A histidine, flanked by a lysine and a tyrosine in a helix, marked the site studied here on a CHAT domain-containing protein from a Bacteroidota bacterium. The binder was an antibody Fv, with its heavy chain (HC) and light chain (LC) each numbered sequentially. All structures and binding effects were computed rather than measured.

Target sequence: MNYLLIDESDPGDIFECEGEVLKTFFSSTKIFNSKESLELIRKNNHIEQRLKKNDSNYFNIVQFSAHGNYTAKTRTNLEYSAIVKRRGTKDTEIFRPDSIVRTGLKTDIFFSTNCETFNSLFIDVIKHYKGVSNFIAPVNSPYIGNTLIFSMMFYNILLRRIRINATKITNENIIESFKLAKSSYKKYNSKEDFRLYNCKYDKVFK

Starting design: VH: EVQLVQSGAEVKKPGESLRISCKGSGYTSTVLVISWVRQMPGKGLEWMGRIWVYFNSANYSPSFQGHVTLSADKSISTAYLQWSSLKASDTAIYYCARFGTPNKPDEESWGQGTLVTVSS VL: DIQMTQSPSSLSASVGDRVTITCRASQSIDDDLNWYQQKPGKAPKLLIYAASNLKSGVPSRFSGRLSGTDFTLTISSLQPEDFATYYCQQDDSLSFTFGQGTKVEIK

Predicted complex (target, then binder):
């Protein structure tokens, strides 16, 4: 399993630890396997350039923890969407929907915890690019702590399924793990609206 | 129904520049993705690259990277294929195509093709 | 980079014959393979997607199969209108790769 964690959450947030917590979580759940890798990227305004330099841009899991920004008439009629690094009231754009294409990023799961990134611009790029098999992101603006809780619910369920069955990561395992994580999370907090887009089936799971 | 209409045939000399166009209509998505496919005389099909018209962002086949430029004007839903310096080996029919999304093959459409002839 | 090896490059057959065209991928591509038909002077036309699914309006005499990295297009009973060149096409996230083509000539 190859993991890429990108954490550009706001410096000084009490939850500025999402990337480090997930790094520890994935490290502690690894079977001793020299072929697994984990990378955490922080304090980098040039993520797109960083990803272009990789010899292989394939990861089983990419988690992107930063902020979302957009301009829209409605959520389905967006004119702009980006993942941003936020410092005070200033947003610095670090990743756009078309950055997926320009970097050649391939992944079984692109998990965005960034506000309102489950939108038509990201989905339309993923739909036509086909290198991101599953896109998980919120429709609304979740609290940072709650994004971590949901992420860990999902990853714990997914990794247990893969390890118990000694199987590869698959669309079926990802979709079923998302459904179970979503069902469990709603009992805790029904406010955040994470969704999964699966590219192969061209289908949204709520 | 999506329609793709290409610019007309071109006759050029080696070293000249050229830009051909592909205009899309009849689609409801805010994102139009256009691929370009070359077919040399008596030869097979070669995918050259594609462009996301809305973003003016393209990716290229390794064989064509650096040899052509893809661009777009979203205000008129038009994609462009451009050479800065044509060669005789660029003589071909160039198709634009919108490939279908997963499980929606009926959305696929092709332009009529543009014949480009490069001769001294 | 994925290479698609298509065979034969050409064949001649009579109306009513069963025709089989083969495409091999250089590595596993699951079912991400399409089959196209192109008649002279026309744009290519999609016949089969995801290795085995007929596009709407395509005659049932066309079928597709996969086994590992080997893909086949079969025309169960060749008709006069099936004179064309056939291409397999791999659909990858970074690039698309066409096979070399198979020209089918009617005797």
């Amino acid at each position: 399993m190859n993991y890429l964690l990108i954490d550009e959450s706001d410096p000084g947030d009490i939850f500025e630890c999402e990337g480090e917590v997930l790094k520890t979580f994935f490290s502690s759940t690894k079977i001793f396997n020299s072929k697994e890798s984990l990378e955490l990227i922080r304090k980098n305004n040039h993520i797109e350039q960083r990803l272009k330099k990789n010899d292989s841009n394939y990861f089983n899991i990419v988690q992107f923890s930063a902020h979302g920004n957009y301009t829209a008439k409605t959520r389905t009629n967006l004119e702009y969407s980006a993942i941003v690094k936020r410092r005070g009231t200033k947003d610095t754009e670090i990743f756009r929907p078309d950055s997926i294409v320009r970097t050649g990023l391939k992944t079984d799961i692109f998990f965005s915890t960034n506000c309102e990134t489950f939108n038509s611009l990201f989905i339309d790029v993923i739909k036509h690019y086909k290198g991101v098999s599953n896109f998980i992101a919120p429709v609304n603006s979740p609290y940072i702590g709650n994004t971590l809780i949901f992420s860990m619910m999902f990853y714990n369920i997914l990794l247990r399924r893969i390890r118990i069955n000694a199987t590869k990561i698959t669309n079926e395992n990802i979709i079923e793990s998302f459904k179970l994580a979503k069902s469990s999370y709603k009992k805790y907090n029904s406010k955040e609206d994470f969704r999964l887009y699966n590219c192969k089936y061209d289908k949204v799971f709520k | 129904e999506v329609q793709l209409v290409q610019s007309g045939a071109e006759v050029k000399k080696p070293g000249e520049s050229l830009r051909i166009s592909c205009k899309g209509s009849g689609y409801t998505s805010t994102v139009l993705v256009i691929s370009w496919v070359r077919q040399m005389p008596g030869k097979g099909l070669e995918w050259m690259g594609r462009i996301w018209v809305y973003f003016n962002s393209a990716n290229y086949s390794p064989s064509f990277q650096g040899h052509v430029t893809l661009s777009a004007d979203k205000s008129i839903s038009t994609a462009y294929l451009q050479w800065s310096s044509l060669k005789a080996s660029d003589t071909a029919i160039y198709y634009c195509a919108r490939f279908g999304t997963p499980n929606k093959p009926d959305e696929e459409s092709w332009g009529q093709g543009t014949l480009v002839t490069v001769s001294s | 980079d994925i290479q698609m090896t298509q065979s034969p490059s050409s064949l001649s057959a009579s109306v009513g014959d069963r025709v089989t065209i083969t495409c091999r991928a250089s590595q596993s591509i699951d079912d991400d393979l399409n089959w196209y038909q192109q008649k002279p002077g026309k744009a290519p036309k999609l016949l089969i997607y995801a290795a085995s699914n007929l596009k709407s309006g395509v005659p049932s005499r066309f079928s597709g199969r996969l086994s590992g990295t080997d893909f086949t297009l079969t025309i169960s009973s060749l008709q006069p209108e099936d004179f064309a060149t056939y291409y397999c096409q791999q659909d990858d996230s970074l690039s698309f790769t066409f096979g070399q083509g198979t020209k089918v000539e009617i005797k």

In the starting model, that histidine, H128, met all three HC loops. CDR-H2 covered the target's helical residues V101, L121 and V125, while the LC faced its lysines K106, K130 and K200.

## Mutant 1: LC 93

The LC S93->F variant was predicted to bind the target far worse. The serine, in CDR-L3, had hydrogen-bonded to target K106 and rested against Y129. Phenylalanine removed the hydroxyl and added a bulky ring, possibly too much for this space, but the mutant could not be reliably placed on the target.

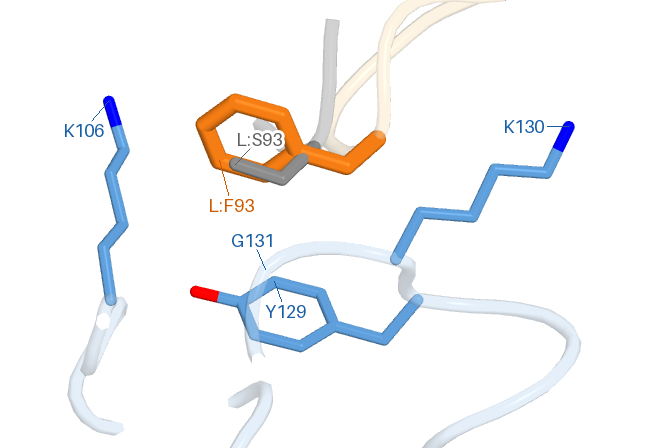
LC S93->F beside target K106, Y129, K130 and G131, with the old side chain gray, the new one orange and target residues blue. In every panel, a dashed line is a polar contact in that particular model; the text follows the consensus of the predictions, so the two can differ.

## Mutant 2: HC 101

Modeling suggested that, upon HC T101->Q, the binder lost much of its affinity. This CDR-H3 threonine had lain against target K127 and H128. The longer, more flexible glutamine may have fitted poorly there, although no dependable complex emerged to confirm it.

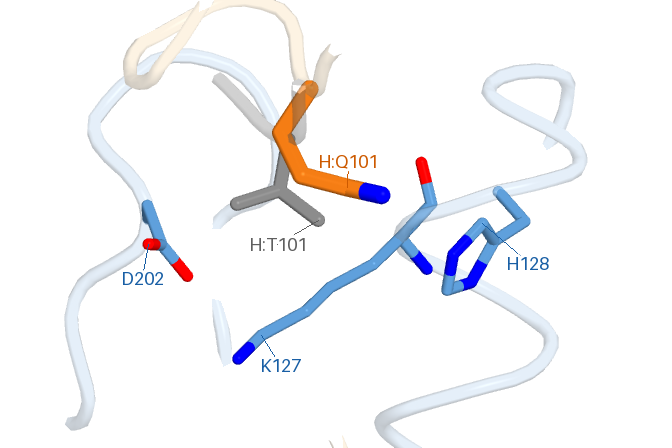
HC T101->Q near target K127, H128 and D202.

## Mutant 3: LC 31, 91 and 93

For LC D31->N/D91->N/S93->L, predicted affinity fell sharply. LC D31 and D91 had formed salt bridges with target K200 and K130, respectively. Their charges vanished together with the serine hydroxyl that had engaged K106, plausibly leaving the lysines poorly matched. The binding geometry was uncertain, and no single change could be blamed.

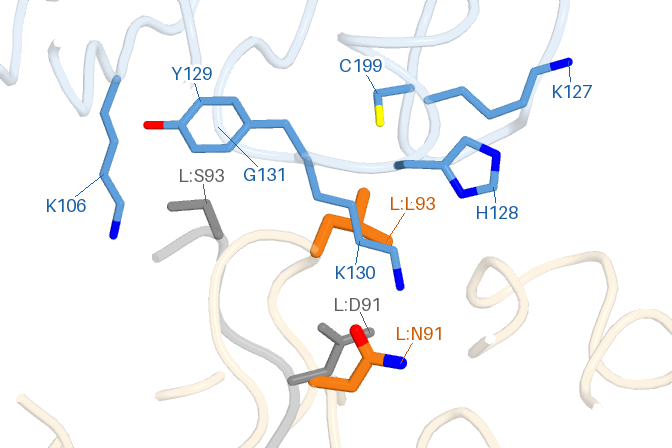
LC D91->N/S93->L, laid onto the earlier design's pose, near target K106, Y129 and K130.

## Mutant 4: HC 54

With HC Y54->T, the starting design was far outperformed in predicted binding. The CDR-H2 tyrosine had hydrogen-bonded to the backbone of target E79 and touched L121, whereas threonine made no lasting contact.

Elsewhere, HC T30 gained hydrogen bonds to target D124 and the S120 backbone, and HC V31 reached H128. HC F55, S57 and N59 gave up contacts with target P97, D98 and V101, respectively. Removing the ring may have let CDR-H1 settle closer. This mutant became the best design so far.

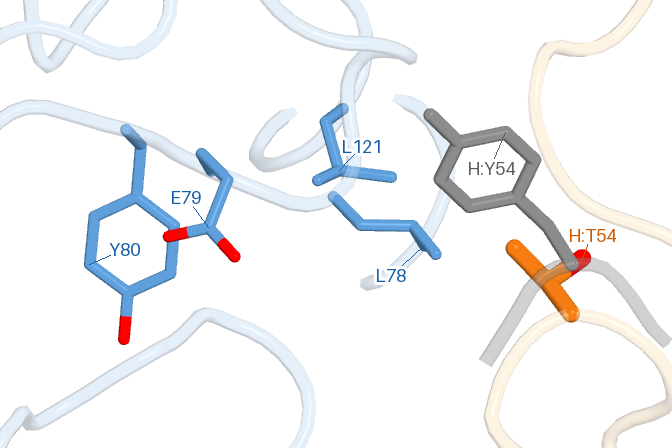
HC Y54->T near target L78, E79, Y80 and L121.

## Mutant 5: LC 94

The computed consequence of LC L94->V for complex formation was negligible. Leucine in CDR-L3 had contacted target G104, K106 and Y129, while the shorter valine only grazed the latter two. HC T30 lost its bond to target S120, and HC K104 shed both a salt bridge with D202 and an unfavorable approach to K127. These effects may have balanced, and leucine stayed.

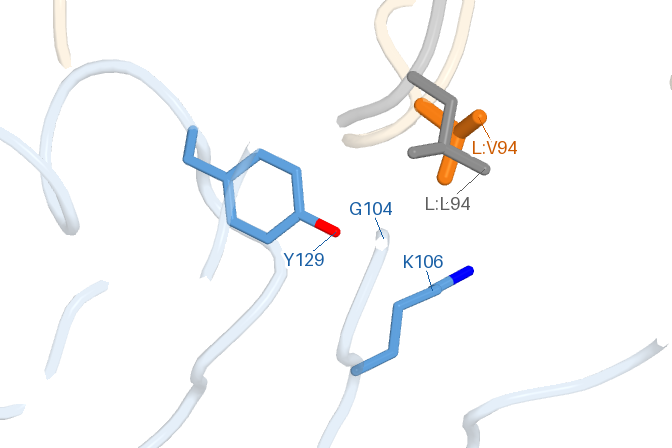
LC L94->V near target G104, K106 and Y129.

## Mutant 6: HC 55

The HC F55->I variant was expected to bind far worse than the best design so far. The CDR-H2 phenylalanine had spread across target D98, L121 and V125. Isoleucine is also hydrophobic, but probably lacked the reach and flat face to cover this patch. Its position in the complex remained unresolved.

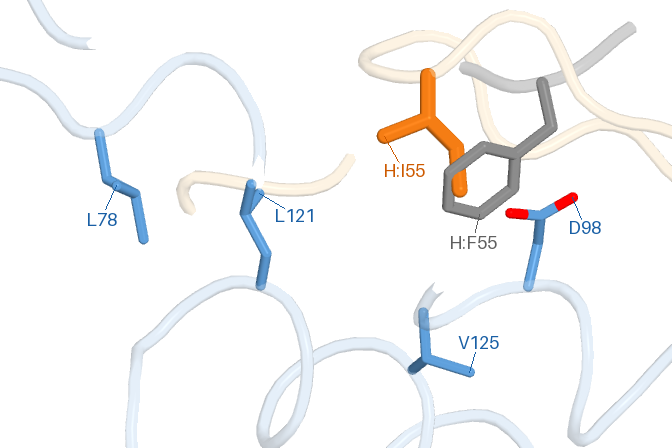
HC F55->I near target L78, D98, L121 and V125.

## Mutant 7: HC 30

Modeling suggested that the binder retained its affinity upon HC T30->S. Serine preserved the side-chain and backbone hydrogen bonds from CDR-H1 to target D124, losing only the bond to S120. The threonine methyl thus appeared dispensable, but the change was not adopted.

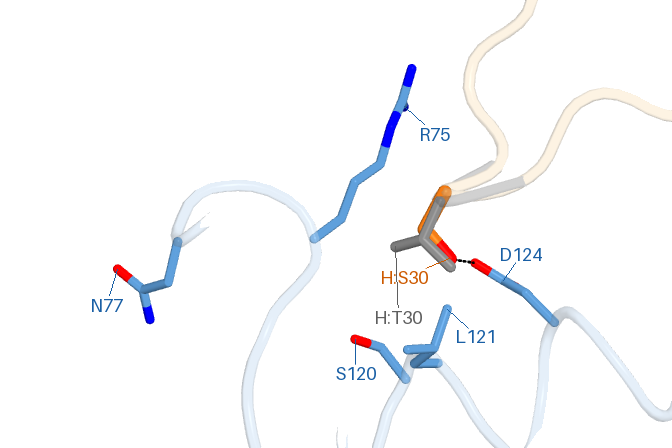
HC T30->S near target S120, L121 and D124.

## Mutant 8: HC 54

For HC T54->S, predicted affinity went down. Neither residue touched the target consistently, and the loss of the bond between HC T30 and target S120 explained little, since the previous mutant had tolerated it. Threonine, smaller than tyrosine but branched unlike serine, may have supported the loop's shape best. It was kept.

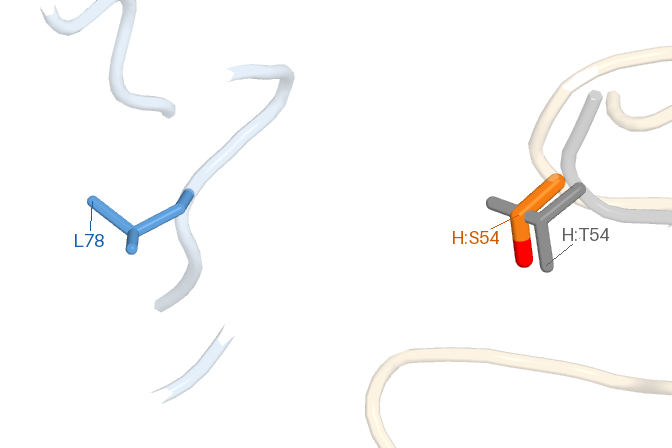
HC T54->S near target L78.

## Mutant 9: HC 52, 57 and 103

With HC W52->F/S57->V/N103->G, the best design so far was surpassed in modeled binding. In CDR-H2, F52 kept the tryptophan's contacts with target V101, H128 and Y129, but not V125. Serine 57 had only brushed target R102, whereas valine nestled against both V101 and R102, plausibly a better match for the nonpolar surface. In CDR-H3, G103 gave up the asparagine's hydrogen bond to the target K200 backbone and hardly reached D202.

HC V31 and R50 gained hydrogen bonds to target H128 and Y129, respectively, while HC T30 lost some of its own. The three changes were carried forward together, and none could be credited alone.

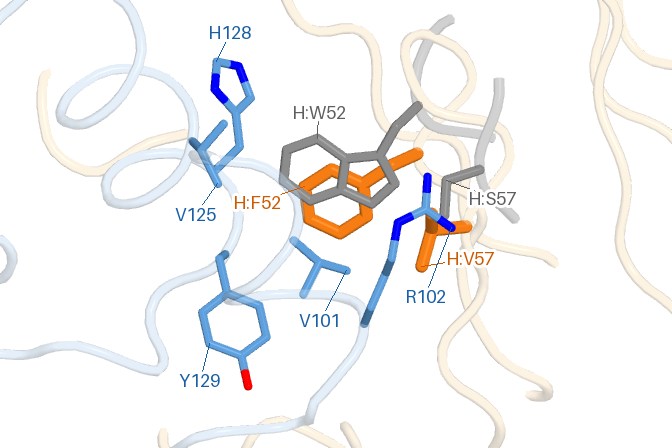
HC W52->F/S57->V near target V101, R102, V125, H128 and Y129.

## Mutant 10: HC 58

HC A58->G made no appreciable difference to predicted complex formation. Alanine had stayed clear of the target, and glycine merely skimmed V101, suggesting a peripheral CDR-H2 position. A salt bridge between LC D91 and target K130 reappeared without evident benefit, and alanine remained.

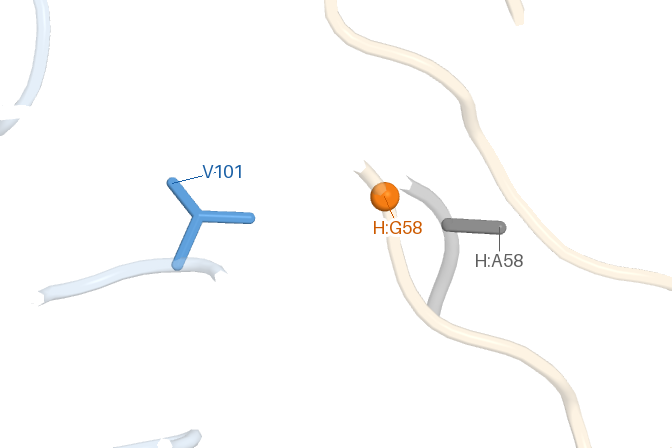
HC A58->G near target V101.

## Mutant 11: LC 94

The LC L94->V variant of the best design so far was predicted to bind better. Here leucine had contacted only target Y129, while valine met both K106 and Y129. HC F52 reached target V125 and HC N59 reached V101 and Y129, although HC V31 lost H128 and HC R50 lost its bond to Y129.

The same change had been neutral earlier, so its value apparently depended on the intervening HC changes. Valine was carried forward.

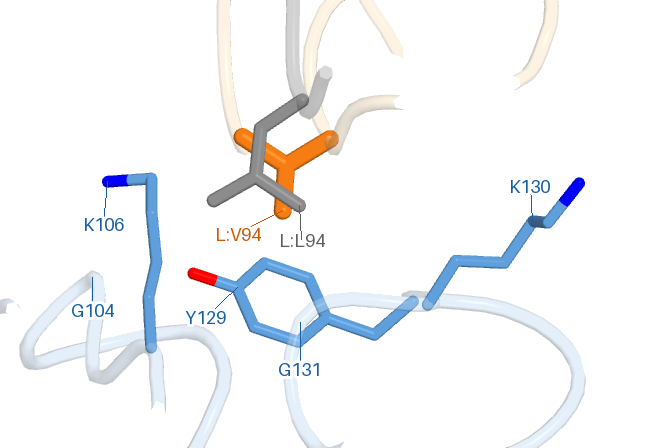
LC L94->V near target G104, K106, Y129, K130 and G131.

## Mutant 12: LC 31

Modeling suggested that affinity held steady upon LC D31->E. Glutamate kept the charge but not the aspartate's salt bridge with target K200. The neighboring LC D30 and D32, which also paired with that lysine, may have compensated, as may new hydrogen bonds from HC R50 to target H128 and HC T101 to D202. Aspartate was retained.

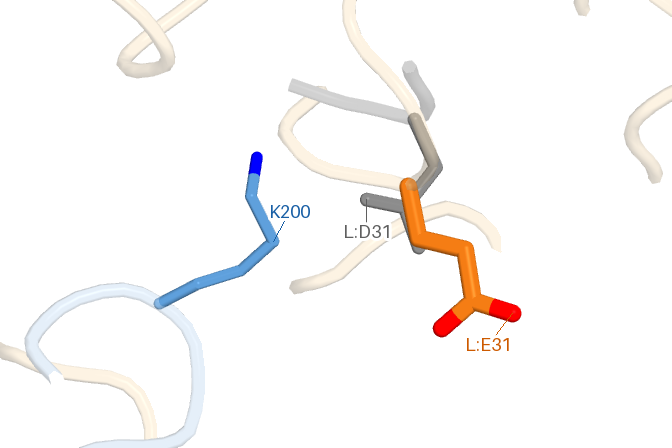
LC D31->E near target K200.

## Mutant 13: HC 55

For HC F55->I in the updated design, predicted affinity declined. Phenylalanine had touched target D98 and V125, but isoleucine reached only D98. HC F52 also lost V125, and HC N59 lost Y129, despite new bonds from HC R50 to the target backbone. The penalty was milder than before, but again suggested that this patch needed the ring, which stayed.

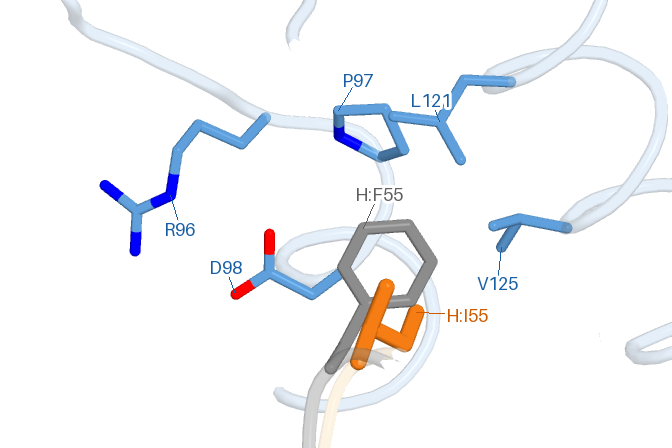
HC F55->I near target D98, L121 and V125.

## Mutant 14: HC 57

Against HC V57->W, the best design so far remained by far the better predicted binder. Tryptophan touched target V101 and R102 just as valine had, but HC F52 and N59 lost Y129, and LC D32 lost its salt bridge with K200. HC K104 also approached the like-charged target K127. The large ring probably displaced the binder, and the change was discarded.

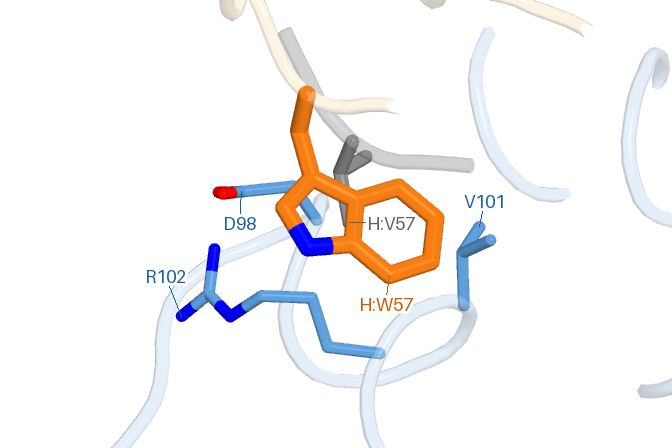
HC V57->W near target D98, V101 and R102.

## What the predictions favored

The best design overall was mutant 11, carrying HC W52->F/Y54->T/S57->V/N103->G and LC L94->V. It had a confidently modeled interface and was predicted to bind far better than the starting design.

Final design: VH: EVQLVQSGAEVKKPGESLRISCKGSGYTSTVLVISWVRQMPGKGLEWMGRIFVTFNVANYSPSFQGHVTLSADKSISTAYLQWSSLKASDTAIYYCARFGTPGKPDEESWGQGTLVTVSS VL: DIQMTQSPSSLSASVGDRVTITCRASQSIDDDLNWYQQKPGKAPKLLIYAASNLKSGVPSRFSGRLSGTDFTLTISSLQPEDFATYYCQQDDSVSFTFGQGTKVEIK

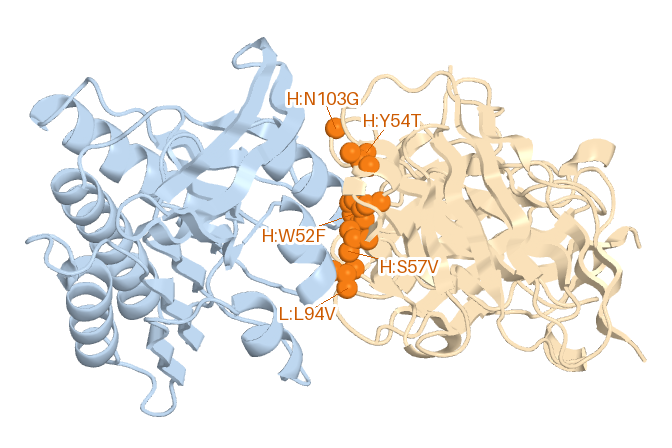
The final complex, with the target pale blue, the binder pale orange and side chains that differ from the start as orange spheres.

The predictions favored aromatic rings at HC 52 and 55 over the target's V101, V125, H128 and Y129, with compact side chains around them: threonine at HC 54 and 101, and, in the final context, valine at HC 57 and LC 94. Either threonine or serine at HC 30 served to engage target D124. The target's lysines appeared best matched by acidic residues at LC 30 to 32 and 91, together with a small serine at LC 93.

They disfavored larger residues at HC 54, 57 and 101 or LC 93, trimming HC 54 to serine, and replacing the HC 55 ring with isoleucine. Stripping charge and polarity together from the LC residues facing the lysines was also best avoided.